User: Which surface of this bacterial ketosteroid isomerase-related protein does the 71-residue minibinder cover?

Target: MSANTFKQKARRFYEKINLGEFDEEYFGLFAEDIELFYPKYGFAYGKEAIVDFGAKVQGTVKSLAFDLDKFVYTCEGSRVAVEIVEYGITQSGKLFPDGKTSFGKFCNVFEFDGTGKIKRYHCYGDPDFAGEDAPRVLAFSRVD

Starting binder: MKLSEIESPEELIEYLEENGFEEAAEAVKKAPYGFKDLLEAKESPAELRHAFEIFMPDSDSEQMRRIIEEL

The two are predicted to dock like this:
Amino acid sequence: MSANTFKQKARRFYEKINLGEFDEEYFGLFAEDIELFYPKYGFAYGKEAIVDFGAKVQGTVKSLAFDLDKFVYTCEGSRVAVEIVEYGITQSGKLFPDGKTSFGKFCNVFEFDGTGKIKRYHCYGDPDFAGEDAPRVLAFSRVD
Amino acid sequence: MKLSEIESPEELIEYLEENGFEEAAEAVKKAPYGFKDLLEAKESPAELRHAFEIFMPDSDSEQMRRIIEEL
């Protein structure tokens, strides 16, 4: 299976979210034993973890979309890293990215199994929607 | 007036196309799910304006200004 096929499958995942189409095709993208990771939540396993992850995101984010045309892909074998661009509104009504608590940037890594299903999906990003990191963070430019 | 009555991404797309905002309409078509809750939460014109600026970063300045003025 080609790197272009894996890239297209990774892109399709975000496309389904943008369309709000959480149907048989969407859940069919994932292996039954998929491994999820996100720094704030840790590791979780199985298709039920996809549902749980979505629910945790909904607890923080009211509206979410991805700018698919700005995605940058890096592929090697059955692994695809995607530098995504996301935007939306939090449950508290805060728009993101705001250049402070969120820049809308993640680097998400997909690994595909021998049938072309996602067996690993690791999300690497660190938004701070509540502003709790500010006392501990030194930005590239100091603004305080 | 009609813009303030828009309640769905489909209605927003129709409004934008009817008023010549084709680039904005295409942005909504690509990610209608993200606009659904934004339309339901429009309690402040400034928040909705900011959302359009974020969701359509490549819109030209004049088109964006017209959309904002009509919200």
């Amino acid at each position: 299976m080609s790197a272009n096929t894996f890239k297209q499958k990774a892109r399709r995942f975000y496309e389904k979210i943008n369309l709000g189409e959480f149907d048989e095709e969407y859940f069919g993208l994932f292996a039954e034993d998929i491994e999820l990771f996100y720094p704030k939540y840790g590791f979780a396993y199985g298709k039920e973890a996809i549902v749980d992850f979505g629910a945790k995101v909904q607890g923080t984010v009211k509206s979410l979309a991805f700018d698919l045309d700005k995605f940058v892909y890096t592929c090697e074998g059955s692994r695809v890293a995607v530098e995504i661009v996301e935007y939306g509104i939090t449950q508290s009504g805060k728009l993101f990215p705001d250049g402070k608590t969120s820049f809308g940037k993640f680097c998400n890594v997909f690994e595909f199994d021998g049938t072309g299903k996602i067996k690993r999906y690791h999300c690497y990003g660190d938004p701070d929607f509540a502003g709790e990191d500010a006392p501990r963070v030194l930005a590239f430019s100091r603004v305080d | 007036m009609k813009l303030s009555e828009i309640e769905s991404p489909e209605e927003l797309i129709e409004y934008l196309e009817e008023n010549g905002f084709e680039e904005a309409a295409e942005a909504v078509k690509k990610a209608p799910y993200g606009f659904k809750d934004l339309l339901e939460a429009k309690e402040s014109p400034a928040e909705l304006r900011h959302a359009f600026e974020i969701f359509m970063p490549d819109s030209d300045s004049e088109q964006m200004r017209r959309i904002i003025e009509e919200l």

Expert: It lies across target strands bearing Lys62, Ser63, Tyr87, Ile89 and Leu95, and reaches Asp69 and the patch around Asn18 and Leu19. The surface mixes greasy side chains with charged and polar ones. Nothing here is measured: the structures are computed, and each effect is judged by a prediction model's score for the interface.

User: What happens with K30R and F55I?

Expert: This candidate is inferior by the score. In the starting binder, Lys30 forms a salt bridge with target Asp69, and Phe55 rests against target Tyr87. The candidate has no reliable pose, so its contacts cannot explain the result. The start remains the incumbent, the best design so far.

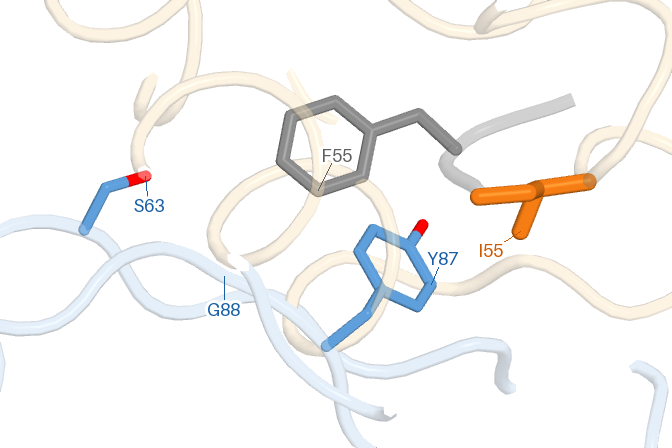
F55I overlaid on the earlier pose near target Ser63, Tyr87 and Gly88, with the old side chain gray, the new one orange and target residues blue. Dashes in these pictures mark polar contacts in a single prediction; the text counts only contacts that most of the models share.

User: And P32H with F55I?

Expert: The pair is predicted to impair binding and is dropped. Binder Pro32 touches target Leu19, but the model cannot place the edited binder with confidence. Both candidates so far lose the Phe55 ring, though neither isolates that change.

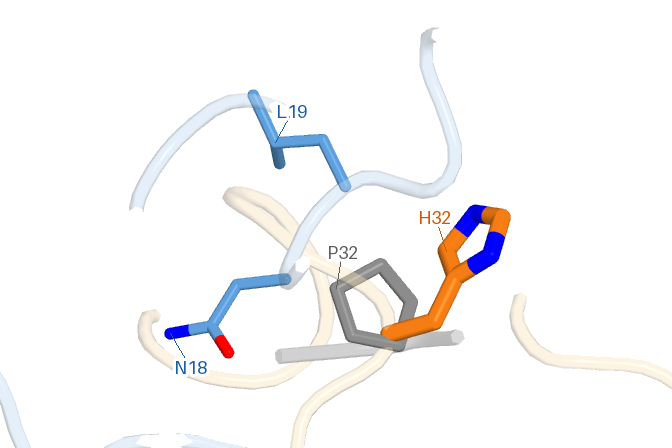
P32H overlaid on the earlier pose beside target Asn18 and Leu19.

User: What about E23A alone?

Expert: Predicted affinity decreases, so Glu23 stays. This residue in the binder's second helix has no consistent target contact, and the candidate's pose is uncertain, leaving the loss unexplained.

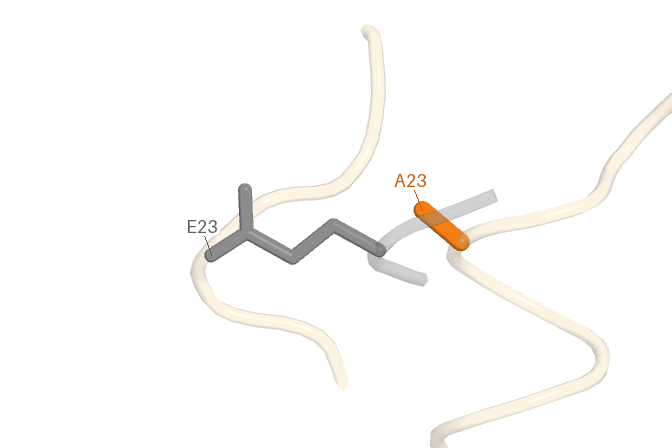
E23A, with no target residue near enough to draw.

User: How do Y33L and L38Y fare?

Expert: They are predicted to destabilize the complex and are discarded. Binder Tyr33 lies against target Gly20 and Phe22 and shares a backbone hydrogen bond with Asn18, while binder Leu38 meets target Ile89. With no trustworthy new pose, neither edit can be singled out.

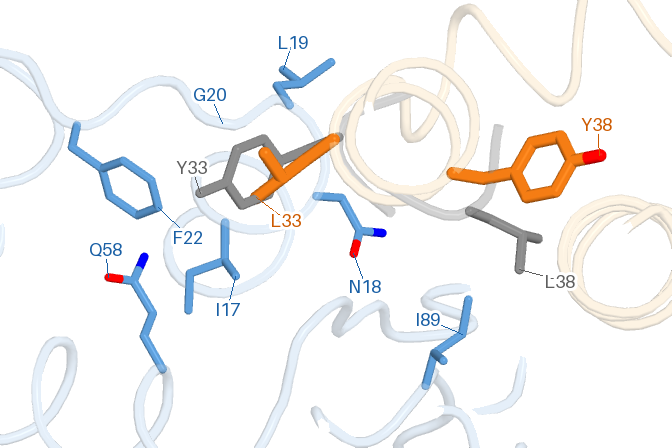
Y33L and L38Y among target residues including Asn18, Gly20, Phe22 and Ile89.

User: What do A27K and G34L do?

Expert: Together they are predicted to improve binding, and this candidate becomes the incumbent. Binder Ala27 has no regular partner, whereas Lys27 forms a salt bridge with target Asp67 and leans on Tyr87. Binder Gly34 offers only a backbone hydrogen bond to target Ser63; Leu34 spreads over Ser63, Ala65, Tyr87, Gly88 and Ile89. Binder Asp37 now hydrogen-bonds to that serine, although Tyr33 loses its bond to target Asn18. Charge pairing and added nonpolar burial could both contribute.

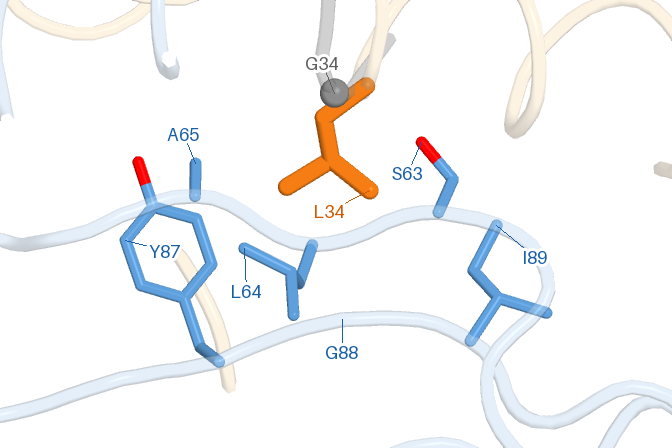
G34L against target Ser63, Leu64, Ala65, Tyr87, Gly88 and Ile89.

User: And F55V on that background?

Expert: Expect a weaker binder, so Phe55 is retained. In the incumbent its ring covers target Tyr87, Gly88 and Leu95, while valine keeps no lasting contact. Binder Lys27 also comes away from target Tyr87. This single edit suggests that the position needs a large side chain to reach the strands.

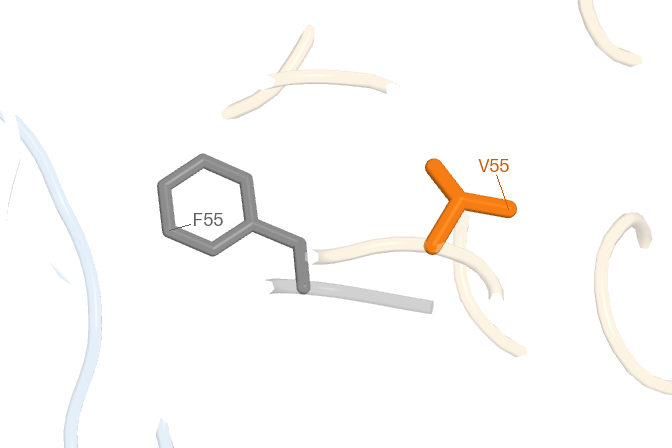
F55V with the old binder overlaid on the new pose, and no target residue near enough to draw.

User: What follows from A41T and S59G?

Expert: Predicted affinity increases, and both are carried forward. Binder Thr41 just grazes target Lys62, where alanine has no steady contact. Binder position 59, in a loop, makes no regular contact as serine or glycine. So little changes that the contacts do not explain the gain.

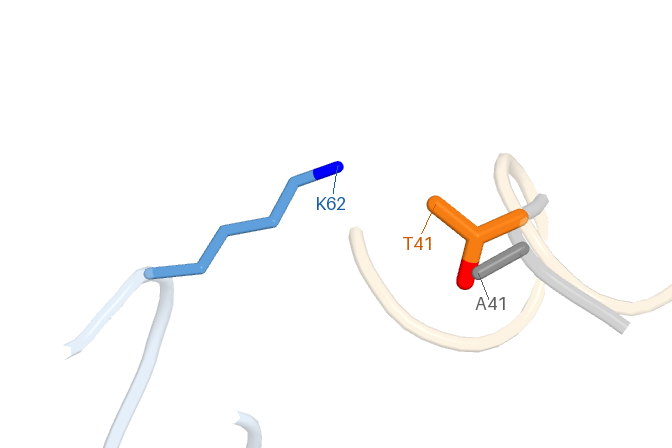
A41T beside target Lys62.

User: How about Y33P?

Expert: It is superior by the score and joins the incumbent. Binder Tyr33 touches target Gly20; Pro33 instead rests on Leu19, taking over from binder Pro32. Further off, binder Asp37 gains contact with target Lys62, and binder Lys42 lies on target Leu95 and hydrogen-bonds to the backbone of Gly93. Proline often suits the first turn of a helix, so it may help by adjusting how the third helix sits.

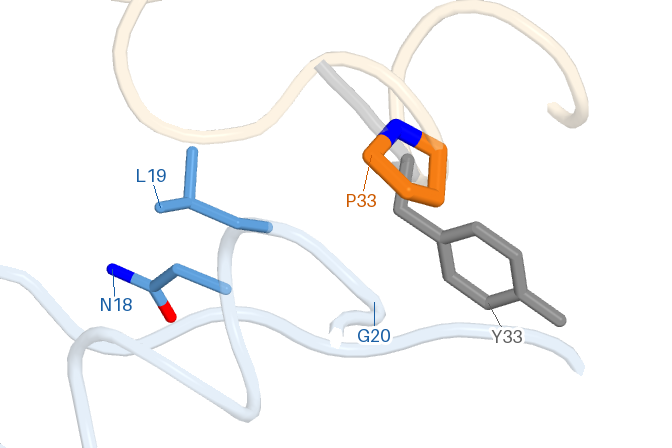
Y33P near target Asn18, Leu19 and Gly20.

User: What is the result of H50V with F55L?

Expert: The candidate is expected to be a much weaker binder and is set aside. Binder position 50 only brushes target Leu95 either way. Leu55 keeps target Tyr87 but loses the Gly88 contact of Phe55, and binder Asp58 loses its salt bridge to target Lys70. Leucine may cover the strand less well than a flat ring, though H50V could share the responsibility.

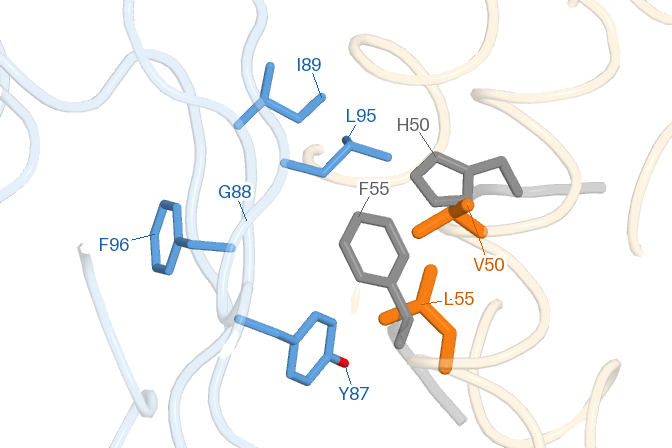
F55L and H50V by target Tyr87, Gly88, Ile89, Leu95 and Phe96.

User: And K29I with D37R?

Expert: These are predicted to destabilize the complex, so the incumbent stands. Binder position 29 hardly reaches target Leu19 before or after. Arg37 still lies against target Lys62 and Ser63, but lacks the hydrogen bond Asp37 makes to the serine. It also puts positive charge beside that lysine, a plausible cost.

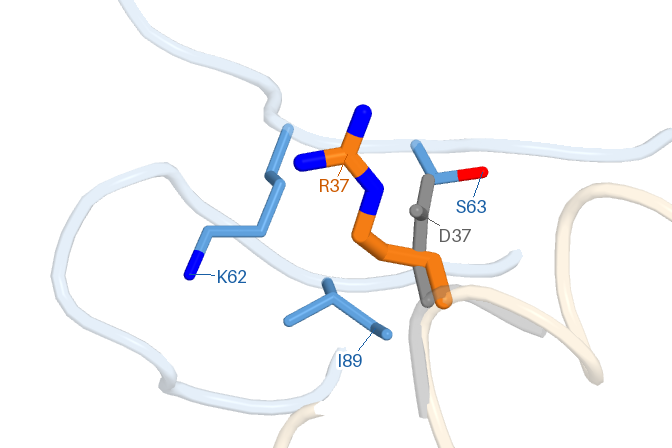
D37R near target Lys62, Ser63 and Ile89.

User: What does D37F do by itself?

Expert: Binding is predicted to be impaired, and Asp37 stays. Phenylalanine touches the same target Lys62 and Ser63 but cannot supply the side-chain hydrogen bond. Binder Lys42 also leaves target Leu95. The loss comes without any added positive charge, suggesting that aspartate's own chemistry or small size matters.

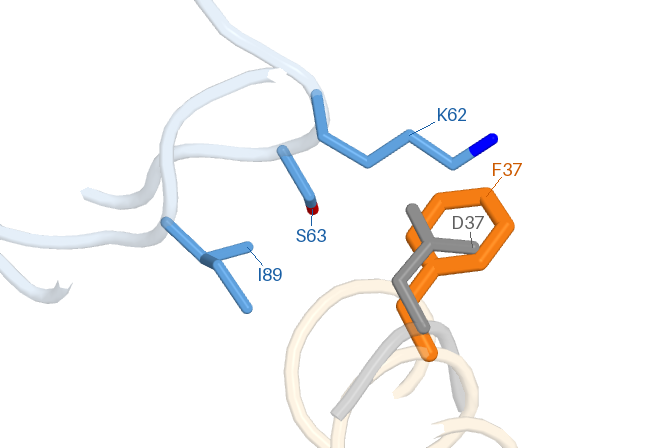
D37F near target Lys62, Ser63 and Ile89.

User: How do K27F and F55V compare?

Expert: They are far inferior by the score, and neither is kept. Binder Phe27 touches target Asp67 but gives up the lysine's salt bridge and its contact with Tyr87. Val55 reaches target Tyr87 but not Gly88, and binder Leu34 slips off target Tyr87 and Ile89. F55V is already unfavorable alone, and replacing a charge pair with a nonpolar ring may add to the cost.

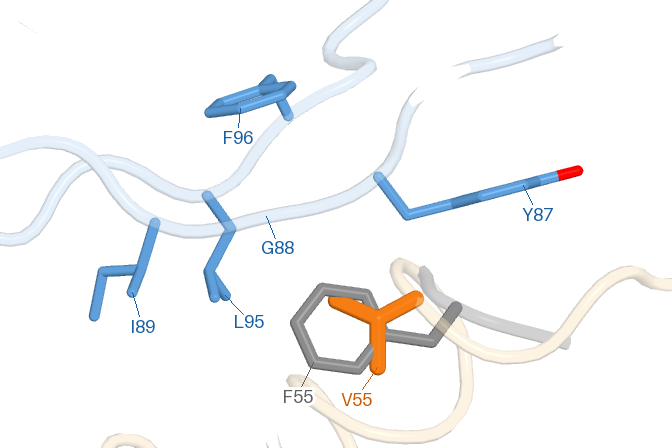
F55V by target Tyr87, Gly88, Ile89, Leu95 and Phe96.

User: What about K30L and L34Y?

Expert: Predicted affinity decreases sharply, leaving the incumbent in place. Binder Leu30 has a backbone hydrogen bond to target Asn18 but no salt bridge to Asp69. Binder Tyr34 keeps target Gly88 and Ile89, trading Ser63 and Tyr87 for Leu64 and Ala65. The missing charge, an oversized ring or both could be responsible.

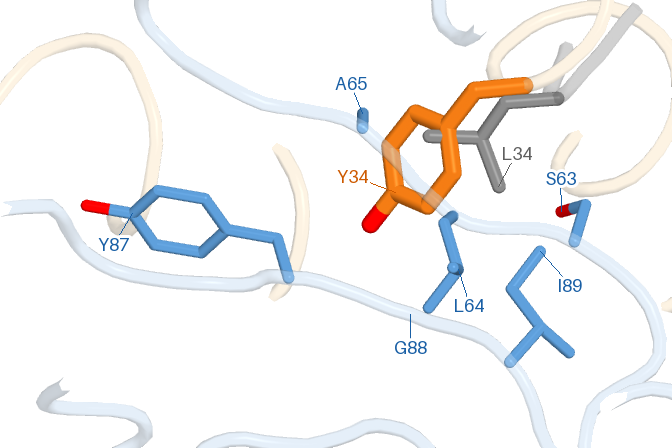
L34Y against target Ser63, Leu64, Ala65, Tyr87, Gly88 and Ile89.

User: And D37K with L38F?

Expert: This pair is expected to make a weaker binder and is not adopted. Binder Lys37 adds target Ile89 to its contacts but loses the hydrogen bond to Ser63, as arginine and phenylalanine do. Binder Phe38 extends from target Ile89 to Leu95, while binder Lys42 loses both its partners. The extra packing apparently does not make up for what is lost.

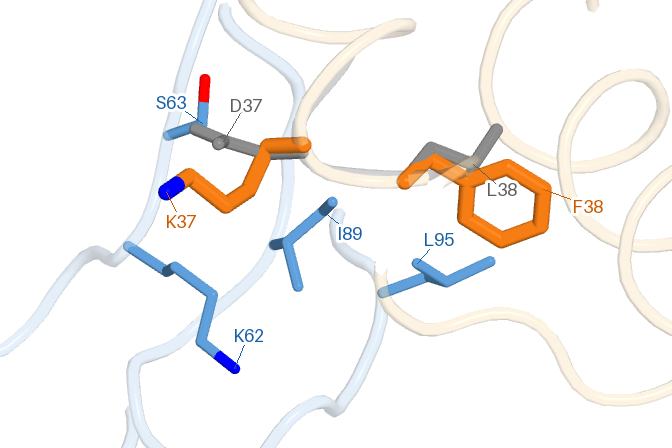
D37K and L38F near target Lys62, Ser63, Ile89 and Leu95.

User: What happens with L38I?

Expert: Predicted affinity is essentially unchanged, so the incumbent keeps Leu38. Both side chains meet target Ile89, as suits nonpolar residues of equal size. Binder Thr41 gains a hydrogen bond to target Lys62 and touches Ile89, while binder Leu34 leaves Ile89, with no net benefit.

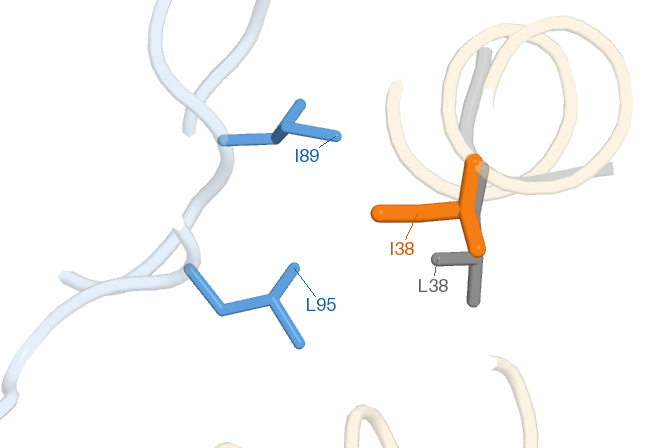
L38I beside target Ile89 and Leu95.

User: And K42R with I54V?

Expert: The candidate is about level by the score, and the incumbent stays. Binder Val54 covers target Leu95, Phe96 and Pro97 just as Ile54 does. Binder Arg42 loses the lysine's contacts with target Gly93 and Leu95, which suggests they are dispensable, unless I54V compensates.

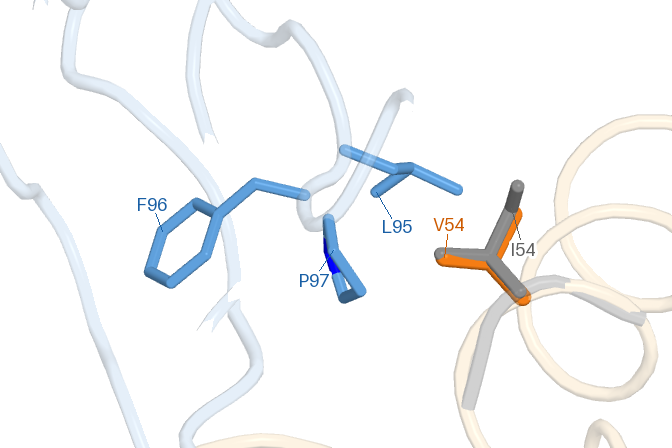
I54V against target Leu95, Phe96 and Pro97.

User: Which design is best overall?

Expert: The one carrying A27K, Y33P, G34L, A41T and S59G. It is far superior to the start by the score, with a confidently modelled interface.

Final binder: MKLSEIESPEELIEYLEENGFEEAAEKVKKAPPLFKDLLETKESPAELRHAFEIFMPDGDSEQMRRIIEEL

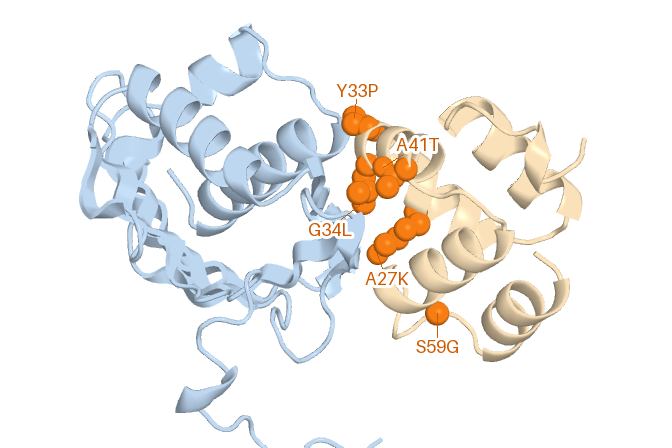
The final complex, with the target pale blue, the binder pale orange and side chains that differ from the start as orange spheres.

User: What does this target want from a binder?

Expert: The predictions favor a nonpolar center over target Tyr87, Gly88 and Ile89, supplied by binder Leu34, Phe55 and either leucine or isoleucine at 38. Isoleucine or valine at binder 54 covers target Leu95 through Pro97, and proline at binder 33 suits target Leu19.

Around that center they favor complementary polar groups: binder Lys27 and Lys30 for target Asp67 and Asp69, binder Asp58 for target Lys70, and binder Asp37 for target Ser63 beside Lys62. The three salt bridges are not tested by single edits, so their individual worth is uncertain.

The clearest things to avoid in the binder are shrinking Phe55 and replacing Asp37 with a bulky or positive residue. On the weaker evidence of paired edits, the predictions also disfavor aromatic rings at 34 or 38 and nonpolar replacements for the lysines at 27 and 30.